Engineer: The target is the replication initiation protein from Enterobacteriaceae.

Target sequence: MKLQEQQRKRLAESEIRLQLIKEGVIREGEEISVHSARKRWYAQRSLDAIKSRRKKAAERKRANRLAKLPYDEQRNEIARFILKRMPPDEAYWCTKERLEQLVARDLRQLELALTASPPH

Starting minibinder: MTIAEVRRQIDVAIDQLDRVTDEAEYDEVADDAGRLLIRLRRQIRAGGSPDDAAFFTSAQERFRAAVERWRARR

Co-folded model of the target and the binder:
């Protein structure tokens, strides 16, 4: 049995509580059992996983829509999307060269998203 | 799939675009052709020949033309 497991047993509630305070799951001095605090931590992780899955699904849907367009239309759509999401003052000063660099970056990301092979 | 196999499937998919009859069929075939073209670009970067690059450029133009022909007749 590892020394770290033994230390965790001896100090478990104190260290668990401190870690959960550090992660912002509970407040210092909050009257909550370690059991309830752990349940809150798991619920928070589940919500983060759901948000991550929704973001990935939206990105895949956009990638699928772009994949069937001719290349020049892909580039134009990516450029329009980049400019739409820029703060207005940043978009005003964005050079053609800067925009082309951002488009090229996003085209490489599209390529990777659409050609990723499943694991063997 | 090898580059040669991907090139053949691109030719088949682009030719099929001129034969599609409804939007659902078009969407399926265009998606297939687009993904094959994207796969080929990645393969050429990894180790393709100048001949493969020339094919890719030509295939992109043929794909665009086929899409435009579909849009004109839908």
């Amino acid at each position: 049995m590892k020394l770290q497991e033994q230390q965790r047993k001896r100090l478990a509630e104190s260290e668990i509580r401190l870690q959960l305070i550090k992660e912002g799951v509970i407040r210092e001095g909050e009257e909550i059992s370690v059991h309830s605090a752990r349940k809150r931590w798991y619920a928070q992780r589940s919500l983060d996983a759901i948000k991550s899955r929704r973001k990935k699904a939206a990105e895949r849907k956009r990638a699928n829509r772009l994949a069937k367009l001719p290349y020049d239309e892909q580039r134009n759509e990516i450029a329009r999307f980049i400019l739409k999401r820029m703060p207005p003052d940043e978009a005003y000063w964005c050079t053609k060269e800067r925009l082309e660099q951002l488009v090229a970056r996003d085209l490489r990301q599209l390529e990777l998203a659409l050609t990723a092979s499943p694991p063997h | 799939m090898t580059i040669a196999e991907v090139r053949r499937q691109i030719d088949v998919a682009i030719d099929q675009l001129d034969r599609v009859t409804d939007e659902a069929e078009y969407d399926e075939v265009a998606d297939d052709a687009g993904r094959l073209l994207i796969r080929l670009r990645r393969q050429i970067r990894a180790g393709g020949s100048p001949d493969d690059a020339a094919f890719f450029t030509s295939a992109q133009e043929r794909f665009r033309a086929a899409v435009e022909r579909w849009r004109a007749r839908r």

Analyst: However plausible they sound, the structures and binding effects here are all computed, not measured.

Engineer: Does I38S in the binder improve, impair or maintain binding?

Analyst: It likely impairs it. Ile38, on the binder's second helix, rests against the target's Ala67, Glu111 and Leu114. With serine, the binder has no reliable predicted placement. A small polar side chain probably cannot replace that hydrophobic packing, so the starting design remains our reference.

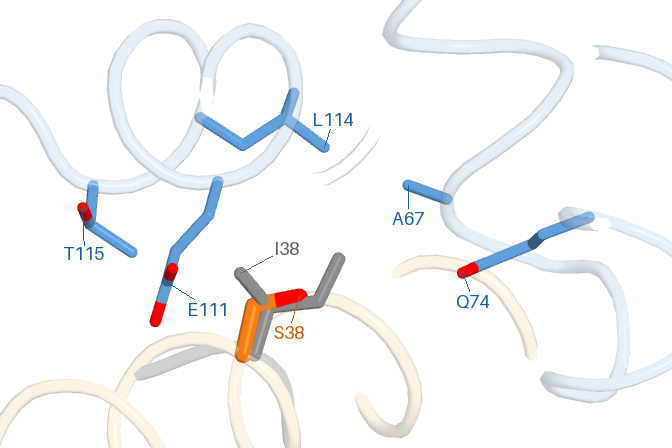
I38S overlaid on the reference pose near target Ala67, Glu111 and Leu114, with the old side chain gray, the new one orange and target residues blue. Only one of the repeated predictions is pictured each time, with dashes for its possible hydrogen bonds; the discussion ignores those that don't recur across predictions.

Engineer: Would the binder bind better or worse after R39E?

Analyst: Worse, by prediction. Binder Arg39, also on helix 2, only grazes target Thr115, yet glutamate leaves the docking uncertain. So faint a contact doesn't explain that, though the charge reversal may matter.

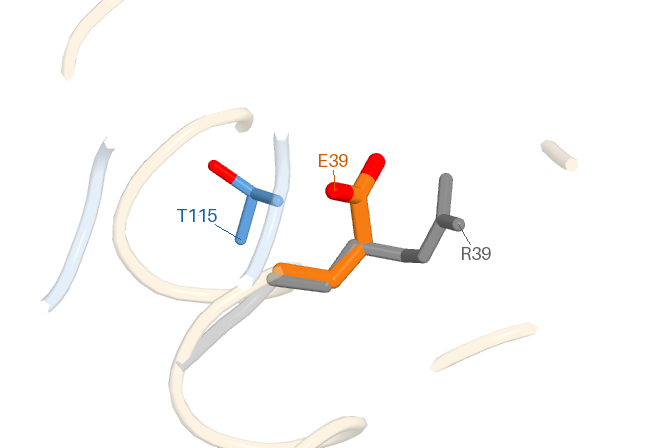
R39E overlaid on the reference pose beside target Thr115.

Engineer: Does the R64W candidate enhance binding?

Analyst: No, it reduces predicted binding. Arg64, on the binder's third helix, lies against Pro70 in a target loop. Tryptophan can stack on proline, but here no convincing complex emerges. Its rigid ring may fit less easily than arginine's flexible chain.

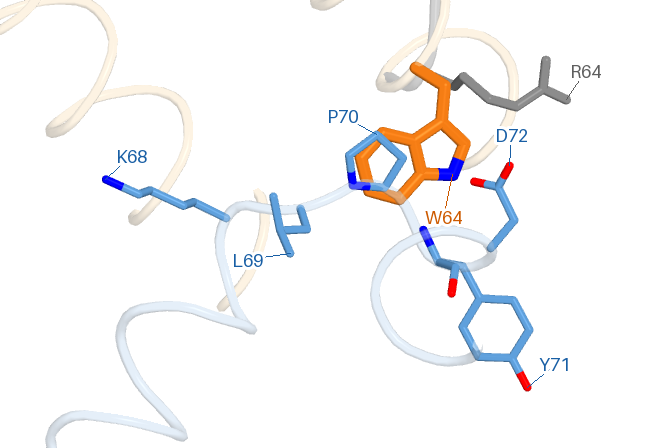
R64W overlaid on the reference pose near target Pro70 and Tyr71.

Engineer: Quick check on R35W: gain, loss or wash?

Analyst: A predicted loss. Arg35 on binder helix 2 hydrogen-bonds to target Asn64, and the candidate finds no dependable pose. Tryptophan probably cannot offer a donor with the same reach.

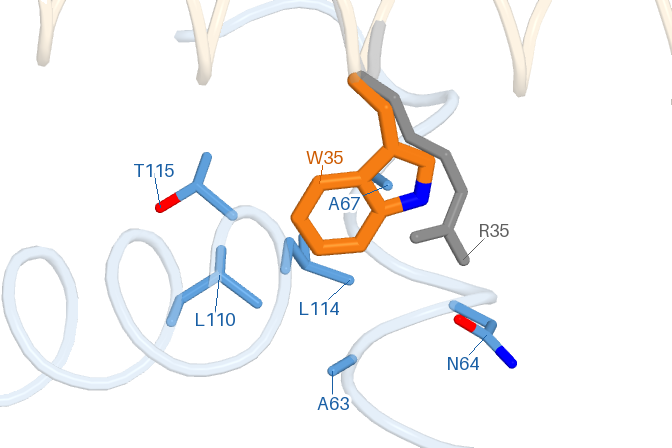
R35W overlaid on the reference pose near target Asn64, Ala67 and Leu114.

Engineer: What's your estimate for A30W?

Analyst: It likely weakens binding. Ala30 on binder helix 2 just brushes target Lys68. With tryptophan the binding arrangement is unresolved, perhaps because there is too little room for the ring.

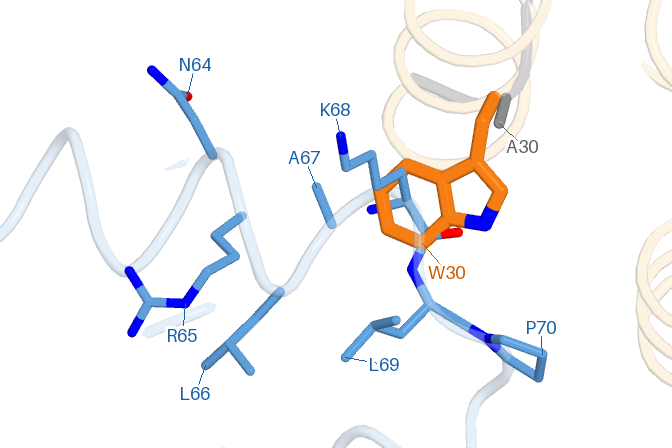
A30W overlaid on the reference pose near target Ala67 and Lys68.

Engineer: Does the binder fare better or worse with R45G?

Analyst: Worse, as modelled. Arg45, late in binder helix 2, forms a salt bridge with target Glu111. Glycine has no side chain to make that pairing and tends to loosen helices. Either could explain why the candidate has no clear placement.

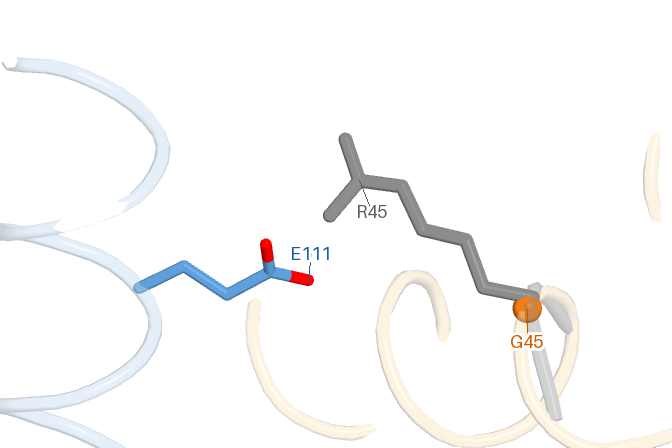
R45G overlaid on the reference pose beside target Glu111.

Engineer: Does Q60I strengthen binding?

Analyst: No, it is expected to weaken it. Gln60 on binder helix 3 leans on target Tyr71. Isoleucine might seem a natural partner for an aromatic ring, but it yields no trustworthy pose. Its branching or its lack of a polar tip may be responsible. The reference is still the starting design.

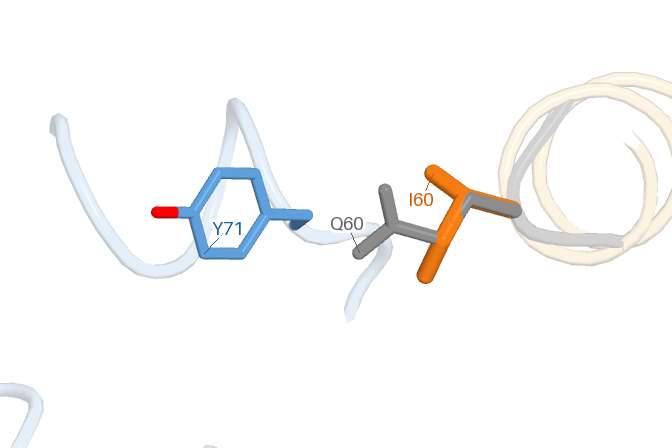
Q60I overlaid on the reference pose beside target Tyr71.

Engineer: And R42V: gain, loss or wash?

Analyst: A predicted gain. Arg42 on binder helix 2 hydrogen-bonds to target Thr115 and packs against it. Valine gives that up and sits against target Glu111 instead. A compact nonpolar group seems to suit the carbon stretch of that glutamate, enough to outweigh the lost bond. This candidate becomes the reference.

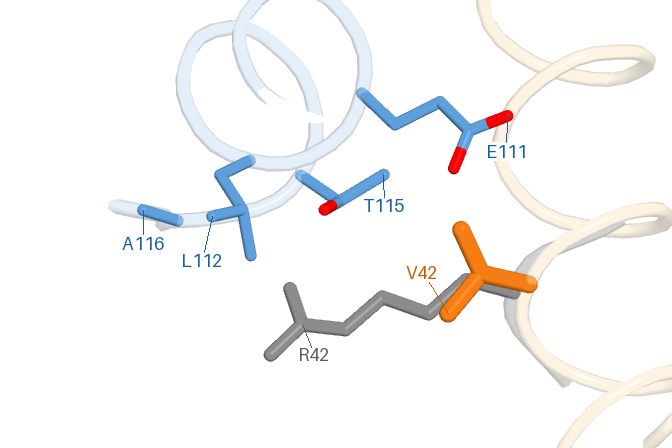
R42V near target Glu111 and Thr115.

Engineer: Estimate how R45K affects binding.

Analyst: It likely impairs it. In this reference, binder Arg45 pairs with target Glu111 and also lies against target Arg108, despite their like charges. Lysine keeps the charge, but the pose becomes doubtful. Arginine's flat guanidinium group can make paired hydrogen bonds and stack on another arginine, which may be what lysine lacks.

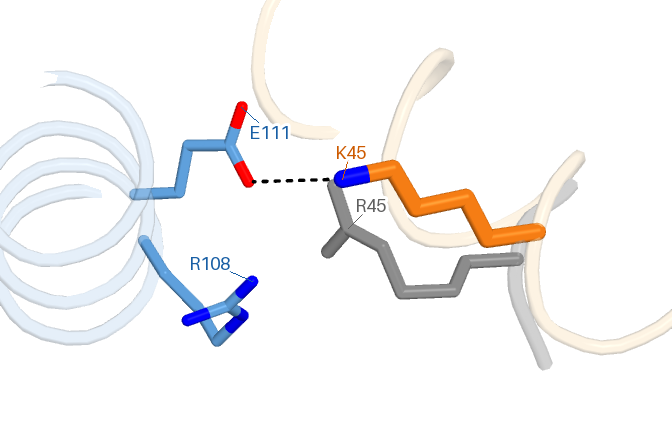
R45K near target Arg108 and Glu111.

Engineer: Would the binder bind better or worse after I38Q?

Analyst: Much worse, the prediction says. Binder Ile38 packs against target Glu111 here, and with glutamine no firm docking remains. Glutamine is much larger than serine, so the common problem appears to be polarity rather than size alone.

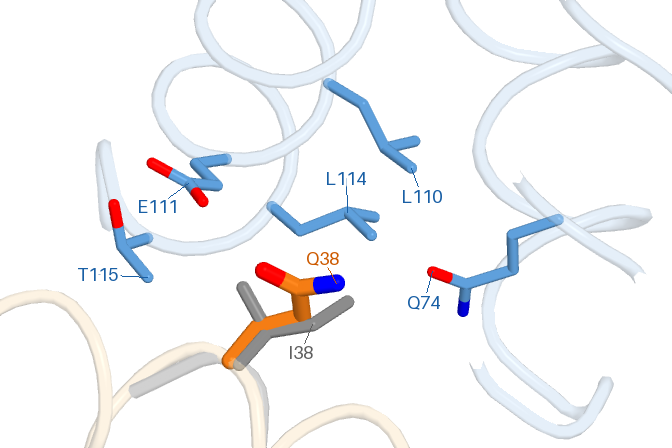
I38Q overlaid on the reference pose near target Glu111 and Leu114.

Engineer: Does G47S enhance binding?

Analyst: Yes, it enhances predicted binding. Position 47 is in the binder loop after helix 2, and neither glycine nor serine keeps steady contact with the target, so contacts don't explain the result. Serine might restrain the loop, but that is a guess. The reference now carries R42V/G47S.

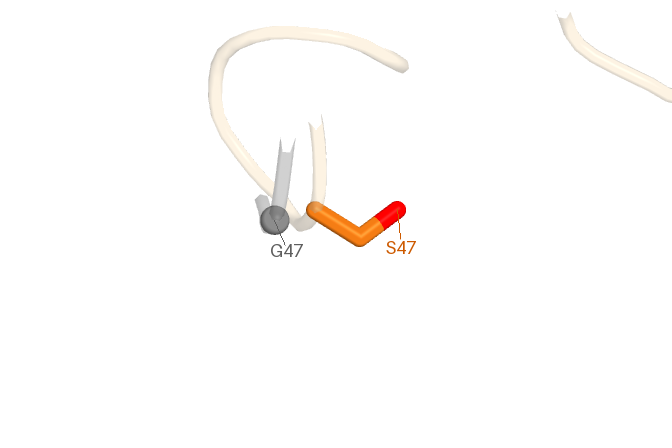
G47S, with no target residue close enough to be drawn.

Engineer: R45K on this reference: gain, loss or wash?

Analyst: A large predicted loss. Binder Arg45 still bridges to target Glu111 and rests against target Arg108, and lysine again leaves the placement uncertain. Positive charge alone seems insufficient with either version of the loop.

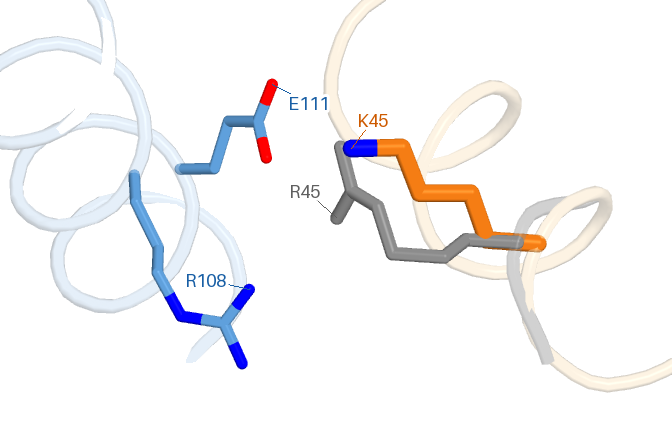
R45K in the Ser47 background, near target Arg108 and Glu111.

Engineer: Does I38N improve, impair or maintain binding?

Analyst: It likely impairs it severely. Binder Ile38 nestles against target Ala67 and Glu111, whereas the asparagine candidate has no credible pose. Asparagine is close to isoleucine in size, which strengthens the inference that this spot needs a nonpolar surface.

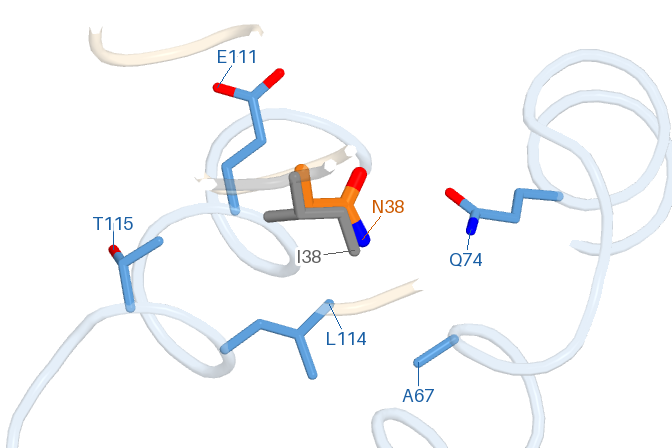
I38N near target Ala67, Glu111 and Leu114.

Engineer: Better or worse after V42H?

Analyst: Far worse, as computed. Binder Val42 packs on target Glu111, and histidine leaves the complex poorly defined. Since valine also outdoes arginine, the position seems to prefer something small and nonpolar to a larger polar group.

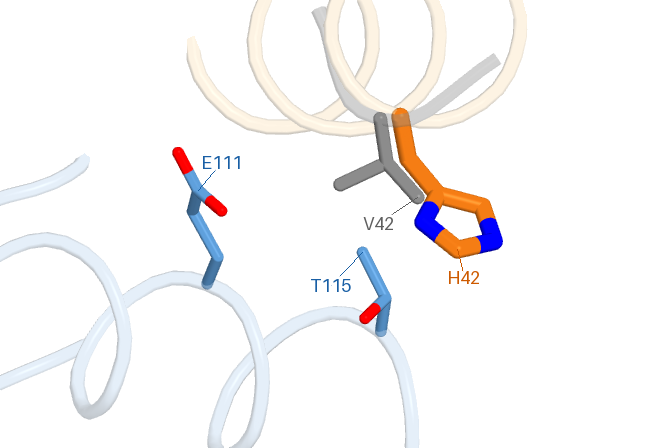
V42H overlaid on the reference pose near target Glu111 and Thr115.

Engineer: Does the Q60D candidate enhance binding?

Analyst: Yes, predicted binding improves greatly. Like glutamine, binder Asp60 packs against target Tyr71, but it adds a hydrogen bond to that residue's backbone. Tyr71 begins a helix, where an exposed backbone NH would welcome a short, negatively charged acceptor. Isoleucine could offer nothing comparable.

Elsewhere, binder Arg41 gains a hydrogen bond to target Gln74 and binder Phe56 comes to rest on Tyr71, while binder Val67 loses touch with target Pro70. The benefit may therefore reflect a wider reseating. The reference becomes R42V/G47S/Q60D.

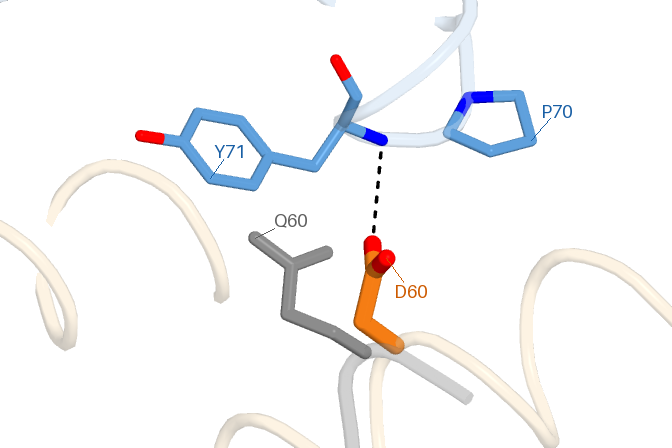
Q60D beside target Pro70 and Tyr71.

Engineer: Quick check on A30D: gain, loss or wash?

Analyst: A heavy predicted loss. Binder Ala30 lightly touches target Ala67 and Lys68. Aspartate might be expected to pair with the lysine, but no reliable pose results. Taken with tryptophan, this suggests a close approach that tolerates little more than a methyl group.

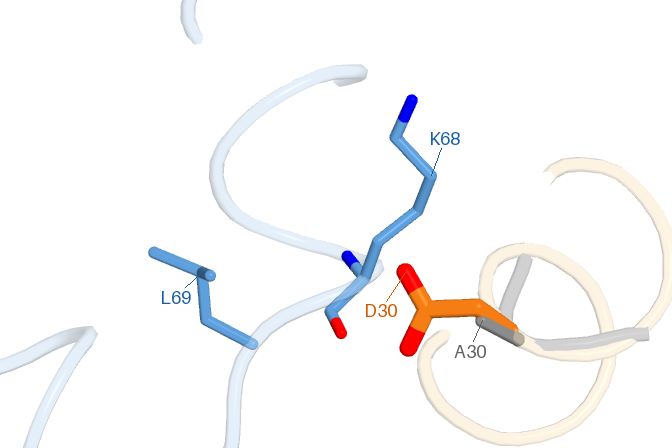
A30D overlaid on the reference pose near target Lys68 and Leu69.

Engineer: What's your estimate for R45M?

Analyst: It likely weakens binding sharply. The salt bridge from binder Arg45 to target Glu111 disappears, and methionine only skims Glu111 and neighbouring Arg108. Binder Phe56 also loses its packing on target Tyr71. Length without charge seems no more adequate than lysine's charge without the guanidinium, so the reference stands.

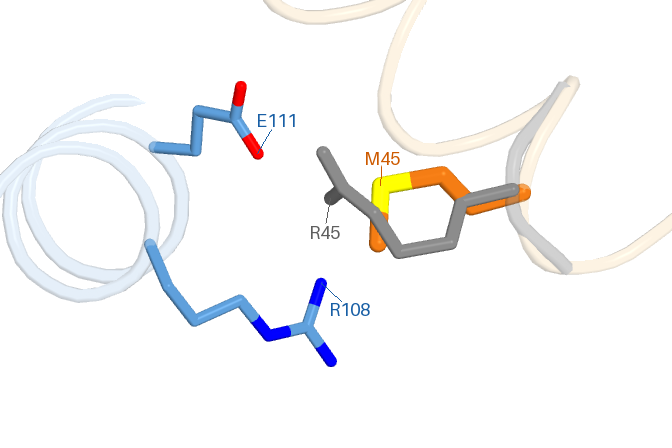
R45M near target Arg108 and Glu111.

Engineer: Which design is best overall?

Analyst: The one with R42V/G47S/Q60D. It is predicted to bind far better than the start, with a confidently modelled interface.

Final sequence: MTIAEVRRQIDVAIDQLDRVTDEAEYDEVADDAGRLLIRLRVQIRASGSPDDAAFFTSADERFRAAVERWRARR

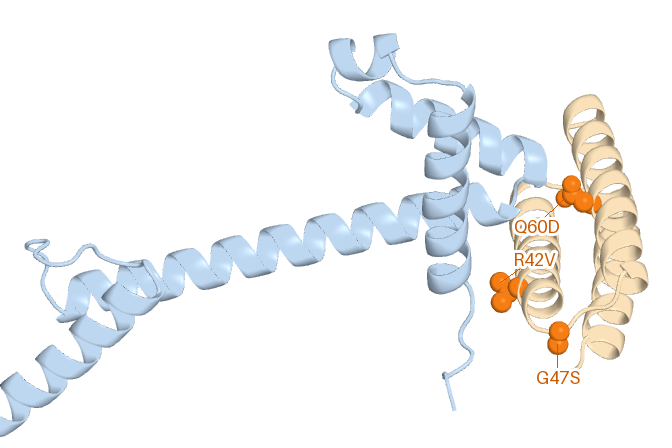
The whole final complex, with the target pale blue, the binder pale orange and the side chains that differ from the start as orange spheres.

Engineer: What does this target want from a binder?

Analyst: The predictions favor an interface built around the target's Glu111 and Tyr71. Glu111 is met by binder helix 2, with nonpolar Ile38 and Val42 packing against it and Arg41 and Arg45 forming salt bridges. At Tyr71, they favor a short acceptor, binder Asp60, for the backbone, with binder Phe56 and Arg41 packed alongside.

Around these, binder Arg35 bonds to target Asn64, and binder Phe63 and Arg64 cover target Pro70. Salt bridges also join binder Asp27 to target Lys68 and binder Arg71 to target Glu73, though no swap tests them. Serine is favored at binder position 47, for reasons that remain unclear.

On the binder, the predictions argue against polar residues at 38, larger polar ones at 42, tryptophan at 30, 35 or 64, acids at 30 or 39, and isoleucine at 60. At 45 they favor keeping arginine, even over lysine.